# Residue replacements in a minibinder against nucleoplasmin

The target is nucleoplasmin.

Target sequence: MESPVLSLCSEDEQPSVQLWGCELSSSNRSYVFTAAEDLLEHLLKLKTICLSVATDDQLTVVAATSKNVYGSLTPVPIASLRSSVLPMISLAGLEFVPPVTFVLLSGSGPVYISGLHLAYLFTYL

Starting binder sequence: MIIFRVNKGMPDSEARRKIKAWLEENGMSSDDYDANKIEYRIVSDYYKDYTVPVRSLEKLKRLAQ

The two are predicted to dock like this:
Amino acid sequence: MESPVLSLCSEDEQPSVQLWGCELSSSNRSYVFTAAEDLLEHLLKLKTICLSVATDDQLTVVAATSKNVYGSLTPVPIASLRSSVLPMISLAGLEFVPPVTFVLLSGSGPVYISGLHLAYLFTYL
Amino acid sequence: MIIFRVNKGMPDSEARRKIKAWLEENGMSSDDYDANKIEYRIVSDYYKDYTVPVRSLEKLKRLAQ
Repeated sequence: MESPVLSLCSEDEQPSVQLWGCELSSSNRSYVFTAAEDLLEHLLKLKTICLSVATDDQLTVVAATSKNVYGSLTPVPIASLRSSVLPMISLAGLEFVPPVTFVLLSGSGPVYISGLHLAYLFTYL
Repeated sequence: MIIFRVNKGMPDSEARRKIKAWLEENGMSSDDYDANKIEYRIVSDYYKDYTVPVRSLEKLKRLAQ
């Protein structure tokens, strides 16, 4: 457990592993996650995709896409949800190197994506 | 966090001593990390990776400079 006393040293101290999330909806059908322009490596580790109580009972499909050296990739579905059948999934081992775009391929949302944002320095000793 | 890759054969006590020395040389103190949370995993036939959770992202950014 991290000590809360550490926060007294700086108001802008942020941990290198942070809870992250975003919302997709009919008015905001895509979300681009980008990392700060620093010299650290960044990783987005997804944990949960879930529907809201307000989400219509229709098929909701969420996809993710990133860019390779030959252009953009086709969005890959990562979740197919429906309020009456499967309103939430837990993800394991699905990780993205920013930038990554999440898109609502089907449905009107709201749908919530949550996970961890990790910032790290890698070195040989 | 900081990930230190070391030879798999390096004794754990030696690796931890070198990690602490590296951190001190680079401006980190015992207030910046918890040595009890340093863990490692074998990543190949030749290497293991030590993970050091660092409390301050800002210090981590400066270290990366």

All structures and binding effects described here are computed predictions, and none has been measured.

## Round 1: Leu60Phe

In simulations of the complex, the Leu60Phe variant binds less favorably than the starting design, which remains the baseline. Leu60, in the binder's second helix, rests against target Leu40. With phenylalanine there, the binder cannot be placed reliably on the target. Both side chains are hydrophobic, so the likely difficulty is the size and rigidity of the ring.

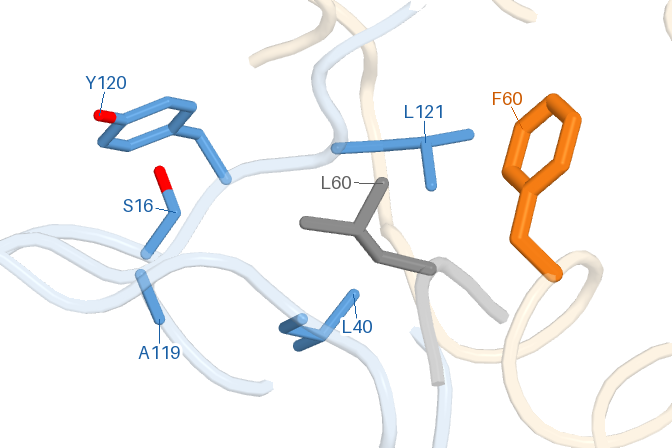
Leu60Phe with target Leu40, Ala119 and Leu121; close-ups show the old side chain in gray, the new one in orange and target residues in blue. Throughout, dashed lines are the polar contacts of just the one model drawn; the discussion ignores those that don't recur across predictions.

## Round 2: Asn36Asp/Lys61Arg

The Asn36Asp/Lys61Arg variant's predicted grip on the target is tighter than before, and it becomes the baseline. Binder loop position 36 has no persistent target contact with either residue. In the second helix, Lys61 touches target Asp38, whereas Arg61 forms a salt bridge with it and also reaches target Leu40. Arginine's broad guanidinium group pairs well with a carboxylate and offers a plausible explanation, although the two replacements are not tested separately.

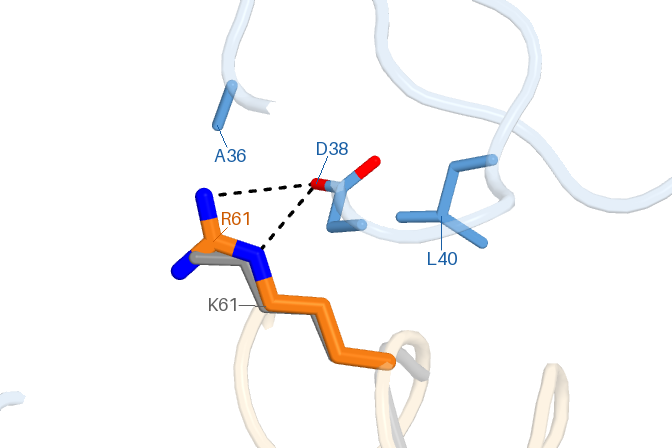
Lys61Arg with target Ala36, Asp38 and Leu40.

## Round 3: Leu60Tyr/Ala64Gln

With Leu60Tyr/Ala64Gln, the binder is expected to bind much less tightly, and the pair is dropped. In the baseline, binder Leu60 meets target Leu40, while Ala64, one helical turn later, lies against target Leu39 and Leu40. The variant has no dependable bound arrangement. Both new side chains are larger and more polar, which may crowd this leucine patch. Their effects cannot be separated, but round 1 also disfavors a ring at position 60.

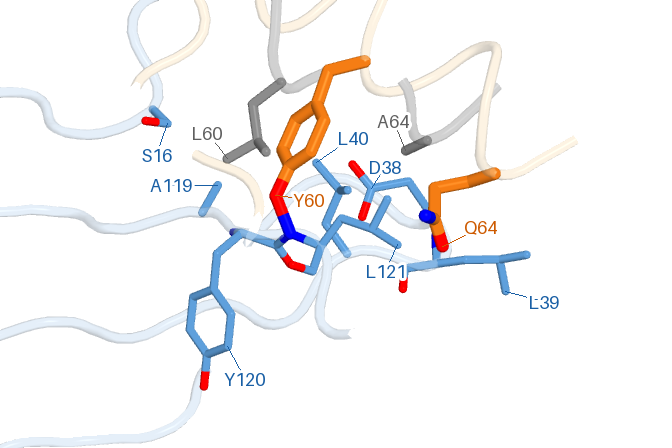
Leu60Tyr/Ala64Gln with target Asp38, Leu39, Leu40 and Leu121.

## Round 4: Tyr40Trp

The Tyr40Trp variant's predicted affinity stays about level with the baseline, which is retained. Position 40 lies in the binder's second strand, and neither aromatic residue engages the target consistently. A contact between binder Met1 and target Tyr120 disappears without evident cost.

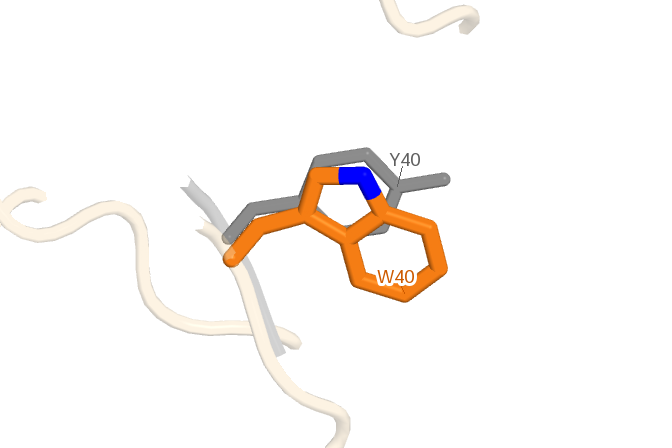
Tyr40Trp, with no target residue near enough to be drawn.

## Round 5: Met1Glu

Met1Glu leaves the binder's modelled hold far looser than the baseline's and is rejected. Binder Met1 makes backbone hydrogen bonds with target Ser16, Ala119 and Leu121 and lies against target Leu118 and Tyr120. The variant's position on the target is uncertain. Glutamate could in principle make the same backbone bonds, so the penalty probably comes from placing a charge among largely nonpolar side chains.

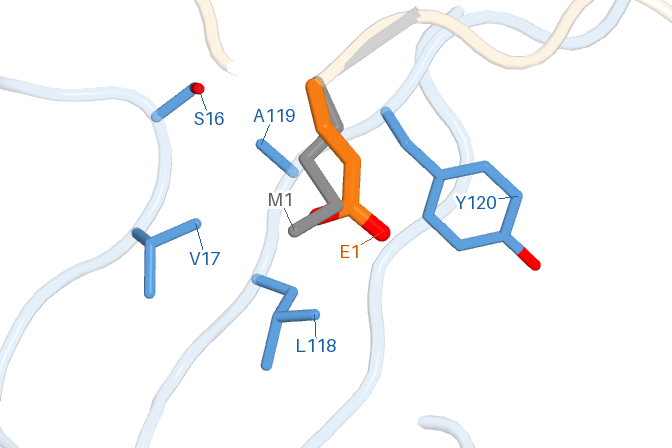
Met1Glu, overlaid on the earlier design's pose, with target Ser16, Leu118, Ala119 and Tyr120.

## Round 6: Arg61Asn

With Arg61Asn introduced, the computed affinity falls sharply, so Arg61 stays. The arginine forms a salt bridge with target Asp38 and touches target Leu40, whereas no credible complex emerges with asparagine. A short, neutral amide probably offers neither the reach nor the charge that this site favors.

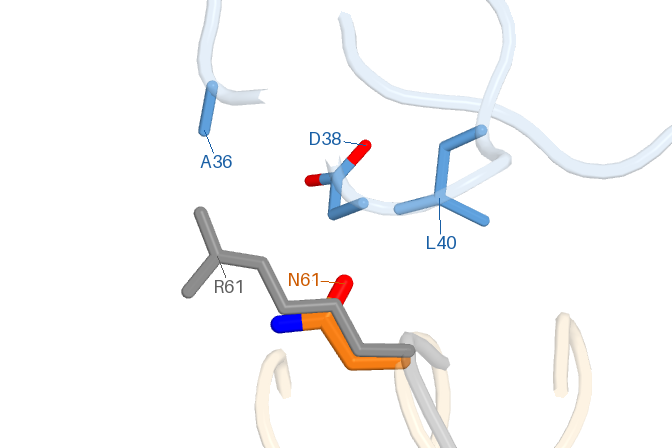
Arg61Asn, overlaid on the earlier design's pose, with target Ala36, Asp38 and Leu40.

## Round 7: Ser56Glu

In simulations, the Ser56Glu variant binds about as favorably as the baseline and is not adopted. Binder Ser56, in the loop before the second helix, only grazes target Gln14. Glutamate brushes target Asp12, Glu13, Gln14 and Ser16, perhaps too lightly for the like charges to matter. Elsewhere, binder Arg55 gains a backbone hydrogen bond with target Ser16, while binder Ala64 loses touch with target Leu40.

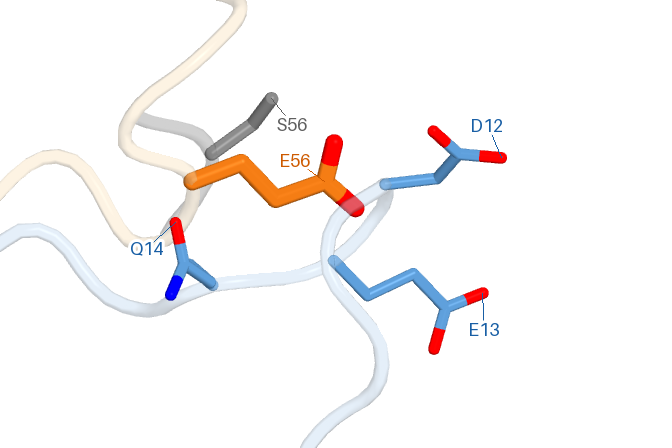
Ser56Glu with target Asp12, Glu13 and Gln14.

## Round 8: Val54Gln

The Val54Gln variant's predicted grip is tighter than before, making it the new baseline. Binder loop residue 54 keeps its backbone hydrogen bond to target Ser16 and adds one between the two main chains. Binder Trp22 now meets target Thr123, and binder Leu60 and Ala64 meet target Leu121, although binder Leu57 parts from Ser16. Glutamine constrains the backbone less than β-branched valine does, which may let the loop and the following helix settle more closely.

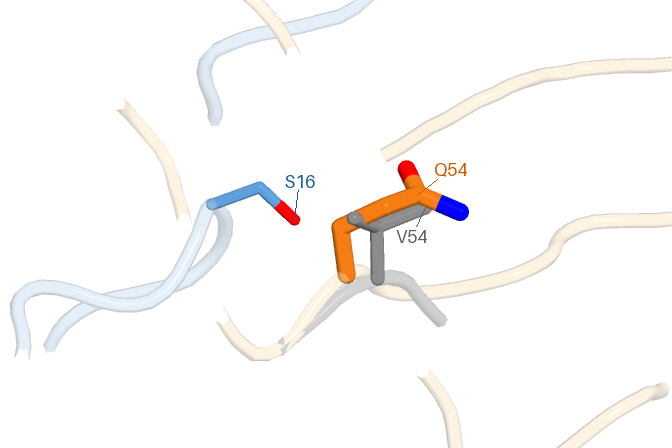
Val54Gln with target Ser16.

## Round 9: Arg61Trp

With Arg61Trp, the binder is expected to bind much less tightly, and the baseline is unchanged. Arginine's contacts with target Asp38 and Leu40 give way to a complex that cannot be modelled with confidence. Tryptophan is large and could cover a leucine, but it cannot form the salt bridge. Together with round 6, this suggests that bulk is no substitute for positive charge here.

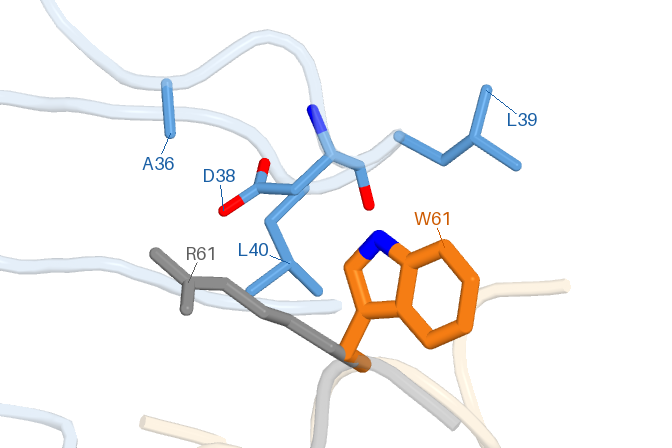
Arg61Trp, overlaid on the earlier design's pose, with target Asp38, Leu39 and Leu40.

## Round 10: Met1Trp/Arg5Glu

The Met1Trp/Arg5Glu variant's predicted affinity sinks far below the baseline, and neither replacement is kept. Binder Met1 touches target Val17, Leu118 and Tyr120. At the far end of the binder's first strand, Arg5 lies against target Phe122 and Tyr124 and makes backbone hydrogen bonds with target Thr123 and Leu125. The variant adopts no well-defined binding mode. Tryptophan may crowd the first site, glutamate may suit the aromatic rings poorly, or both may contribute.

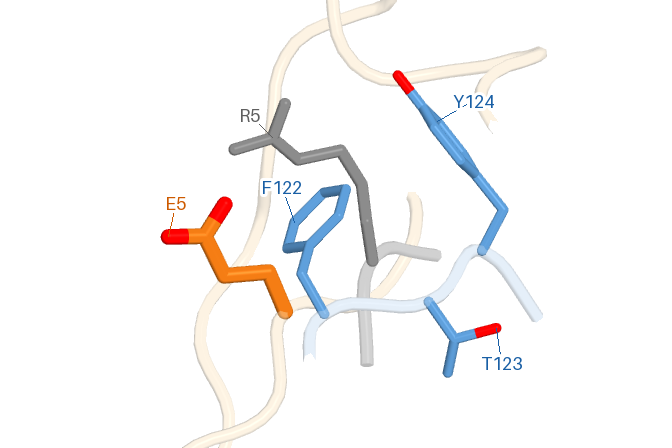
Arg5Glu, overlaid on the earlier design's pose, with target Phe122, Thr123 and Tyr124.

## Round 11: Ala64Ser

Ala64Ser leaves the modelled hold essentially as it was, and Ala64 is retained. Serine touches the same target residues as alanine, namely Leu39, Leu40 and Leu121, while binder Trp22 loses contact with target Thr123. This end of the binder's second helix appears to accept a hydroxyl group on a small side chain.

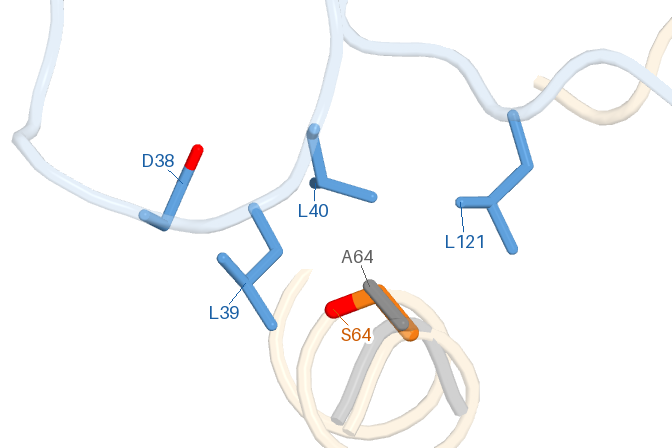
Ala64Ser with target Leu39, Leu40 and Leu121.

## Round 12: Asn26Arg

With Asn26Arg introduced, the computed affinity rises, and the variant becomes the baseline. Position 26, in the binder's first helix, has no lasting target contact before or after. Binder Ile2 and Trp22 gain contact with target Leu121, and binder Arg55 gains a backbone hydrogen bond with target Ser16. Meanwhile, binder Met1 loses its bond to Ser16 and its contacts with target Val17 and Leu118. The benefit seems indirect, and the contacts do not reveal its cause.

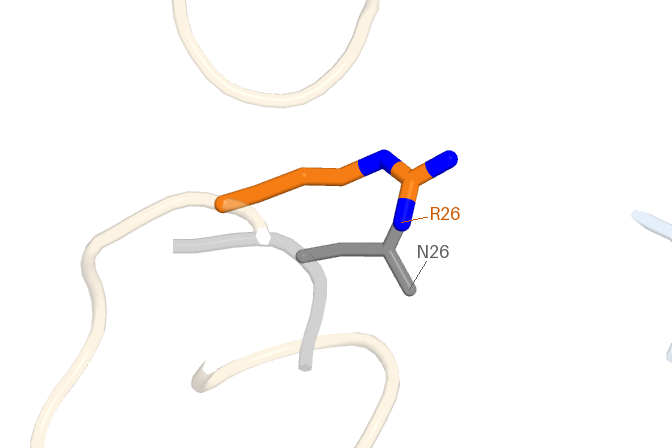
Asn26Arg, with no target residue near enough to be drawn.

## Round 13: Phe4Asn

In simulations, the Phe4Asn variant binds far less favorably than the baseline and is discarded. Phe4, in the binder's first strand, sits against target Thr123 and Leu125, but with asparagine the binder has no reliable placement. Asparagine offers little nonpolar surface and is a poor strand former, so it may weaken both the side-chain contacts and the strand that pairs with the target.

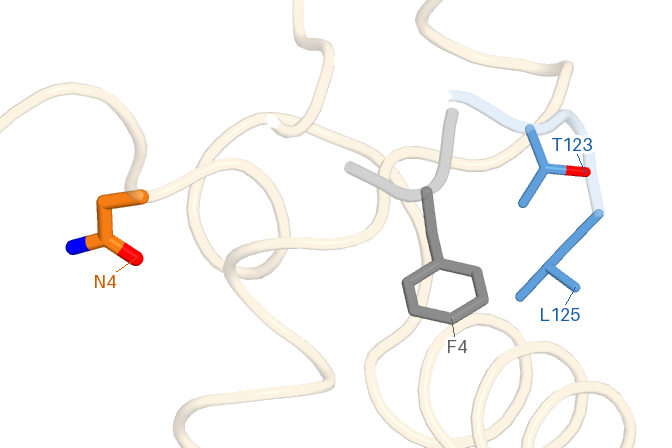
Phe4Asn, overlaid on the earlier design's pose, with target Thr123 and Leu125.

## Round 14: Gln54Asn/Leu57Lys

The Gln54Asn/Leu57Lys variant's predicted grip is much looser than before, so the baseline stands. Binder position 54 keeps its backbone hydrogen bond to target Ser16. Lys57, in the second helix, preserves leucine's backbone bond with target Gln14 but trades the other contact with that residue for a hydrogen bond to target Gln18 and contact with target Ala119. Binder Leu60 also reaches target Tyr120. Partly burying a charge may cost more than these contacts return, although Asn54 could share responsibility.

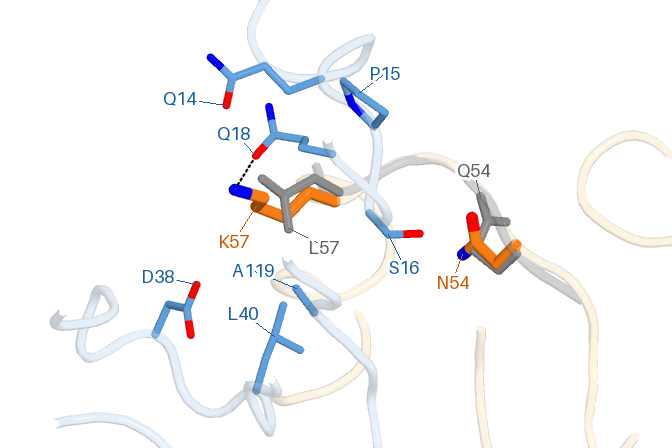
Gln54Asn/Leu57Lys with target Gln14, Ser16, Gln18 and Ala119.

## Round 15: Leu57Ser/Ala64Ser

With Leu57Ser/Ala64Ser, the binder is expected to bind much less tightly, and the pair is set aside. In the baseline, binder Leu57 lies against target Gln14 and shares a backbone hydrogen bond with it, while binder Ala64 touches target Leu39. The variant yields no trustworthy complex. Because Ala64Ser alone is about neutral on an earlier baseline in round 11, the loss of leucine's nonpolar bulk is the likelier cause.

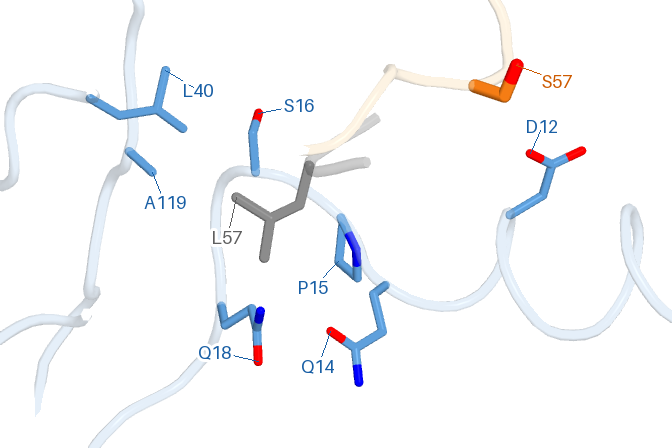
Leu57Ser, overlaid on the earlier design's pose, with target Gln14, Pro15, Ser16 and Leu40.

## Round 16: Ile19Leu/Gln65Ser

The Ile19Leu/Gln65Ser variant's predicted affinity stays roughly level with the baseline, and neither replacement is carried forward. Ile19, in the binder's first helix, rests against target Leu125, which leucine only skims. The binder's last residue has marginal contact with target Leu39 as either glutamine or serine. Both changes appear tolerable, though opposing effects cannot be excluded.

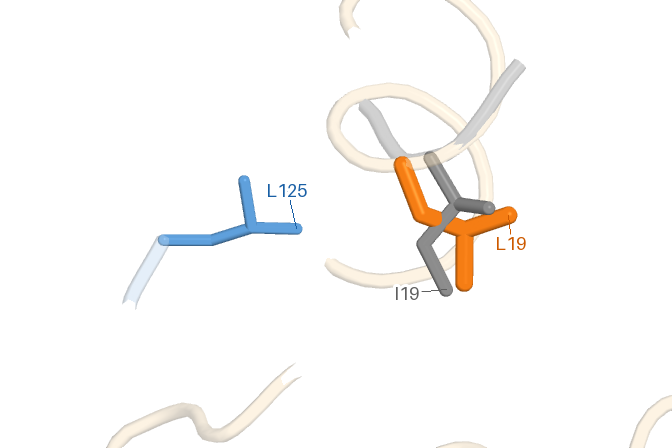
Ile19Leu with target Leu125.

## Round 17: Arg61Glu

Arg61Glu leaves the modelled hold far looser than the baseline's and is not kept. Where arginine pairs with target Asp38 and touches target Leu40, glutamate would set one negative charge against another, and the bound arrangement becomes uncertain. Repulsion may contribute, but neutral asparagine and tryptophan also fare badly, making loss of the positive charge the likely common cause.

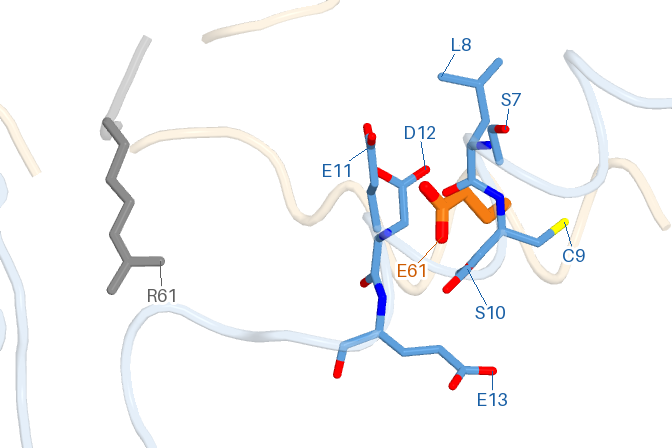
Arg61Glu, overlaid on the earlier design's pose, with target residues Ser7 through Glu13.

## Round 18: Arg5Ile/Trp22Asn

With Arg5Ile/Trp22Asn introduced, the computed affinity falls steeply, and the baseline is kept. Binder Arg5 lies along target Phe122 and Tyr124, and Trp22, in the binder's first helix, covers target Leu121, Thr123 and Leu125. No convincing complex is obtained for the variant. Isoleucine lacks arginine's reach and charge, while asparagine cannot replace tryptophan's broad nonpolar face, so either could account for the loss.

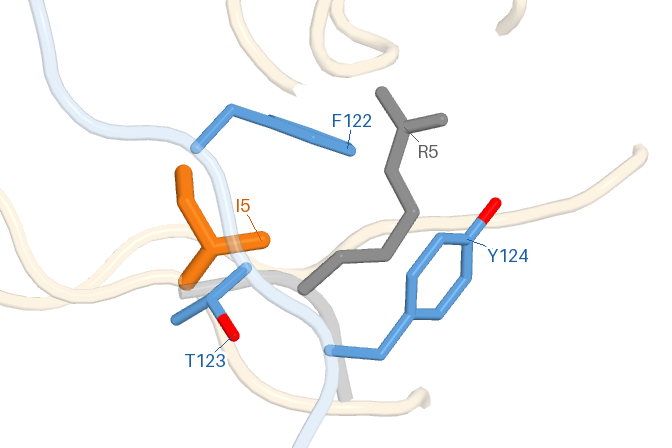
Arg5Ile, overlaid on the earlier design's pose, with target Phe122, Thr123 and Tyr124.

## Round 19: Val6Ile

In simulations, the Val6Ile variant binds far less favorably than the baseline and is rejected. Both residues, in the binder's first strand, contact target Leu125. Binder Met1 regains backbone hydrogen bonds with target Ser16 and Ala119 and contact with target Leu118. However, binder Trp22 separates from target Leu121, and binder Arg55 loses its main-chain pairing with Ser16. The extra methylene may shift the binder, but these changes do not readily explain so large a penalty.

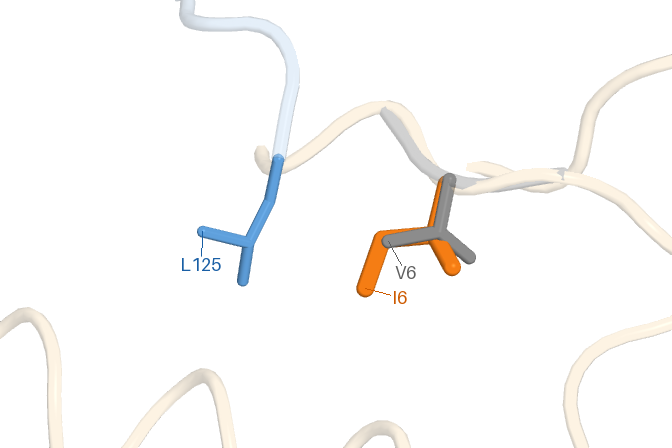
Val6Ile with target Leu125, with the old binder overlaid on the new pose.

## Final design

The best design is the round 12 variant, which carries Asn26Arg/Asn36Asp/Val54Gln/Lys61Arg. It is predicted to bind far better than the starting design, and its interface is modelled with confidence.

Final binder sequence: MIIFRVNKGMPDSEARRKIKAWLEERGMSSDDYDADKIEYRIVSDYYKDYTVPQRSLEKLRRLAQ

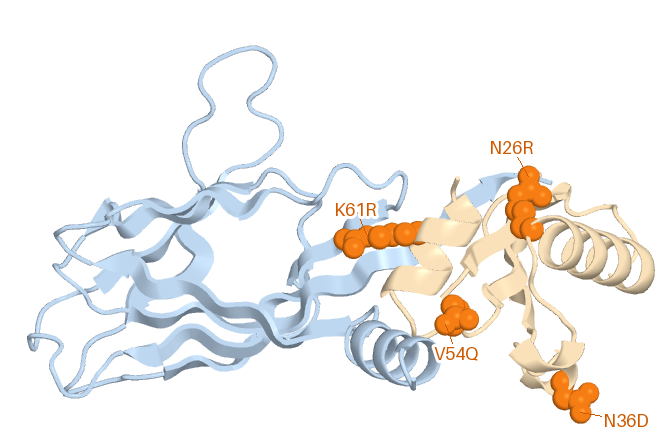
The whole final complex, with the target in pale blue, the binder in pale orange and side chains that differ from the start as orange spheres.

## What the predictions favor against this target

The predictions favor a binder strand that pairs with the target's C-terminal segment, through backbone hydrogen bonds from binder Met1, Ile3 and Arg5 to target Leu121, Thr123 and Leu125. Binder Ile2, Phe4, Val6, Ile19 and Trp22 supply hydrophobic cover for those target side chains. On the opposite face, binder Met1, Ile3, Arg5 and Tyr47 meet target Tyr120, Phe122 and Tyr124. Position 1 does best with flexible, nonpolar methionine, position 4 with a large hydrophobic residue, and position 6 with valine. Arg5 and Trp22 are worth keeping, although neither is tested alone.

The binder's second helix and the loop before it provide the other anchor. The preferred residues are Gln54 beside target Ser16, Leu57 against target Gln14, Leu60 against target Leu40, a small residue at position 64 by target Leu39, and Arg61 paired with target Asp38. Binder positions 19, 40, 56 and 65 appear to tolerate the changes tried, and Arg26 is favored despite having no steady target contact.

The predictions argue against a negative charge at binder position 1, a small polar residue at 4, added bulk at 6, an aromatic ring at 60, a neutral or acidic residue at 61 and, less certainly, a polar or charged residue at 57.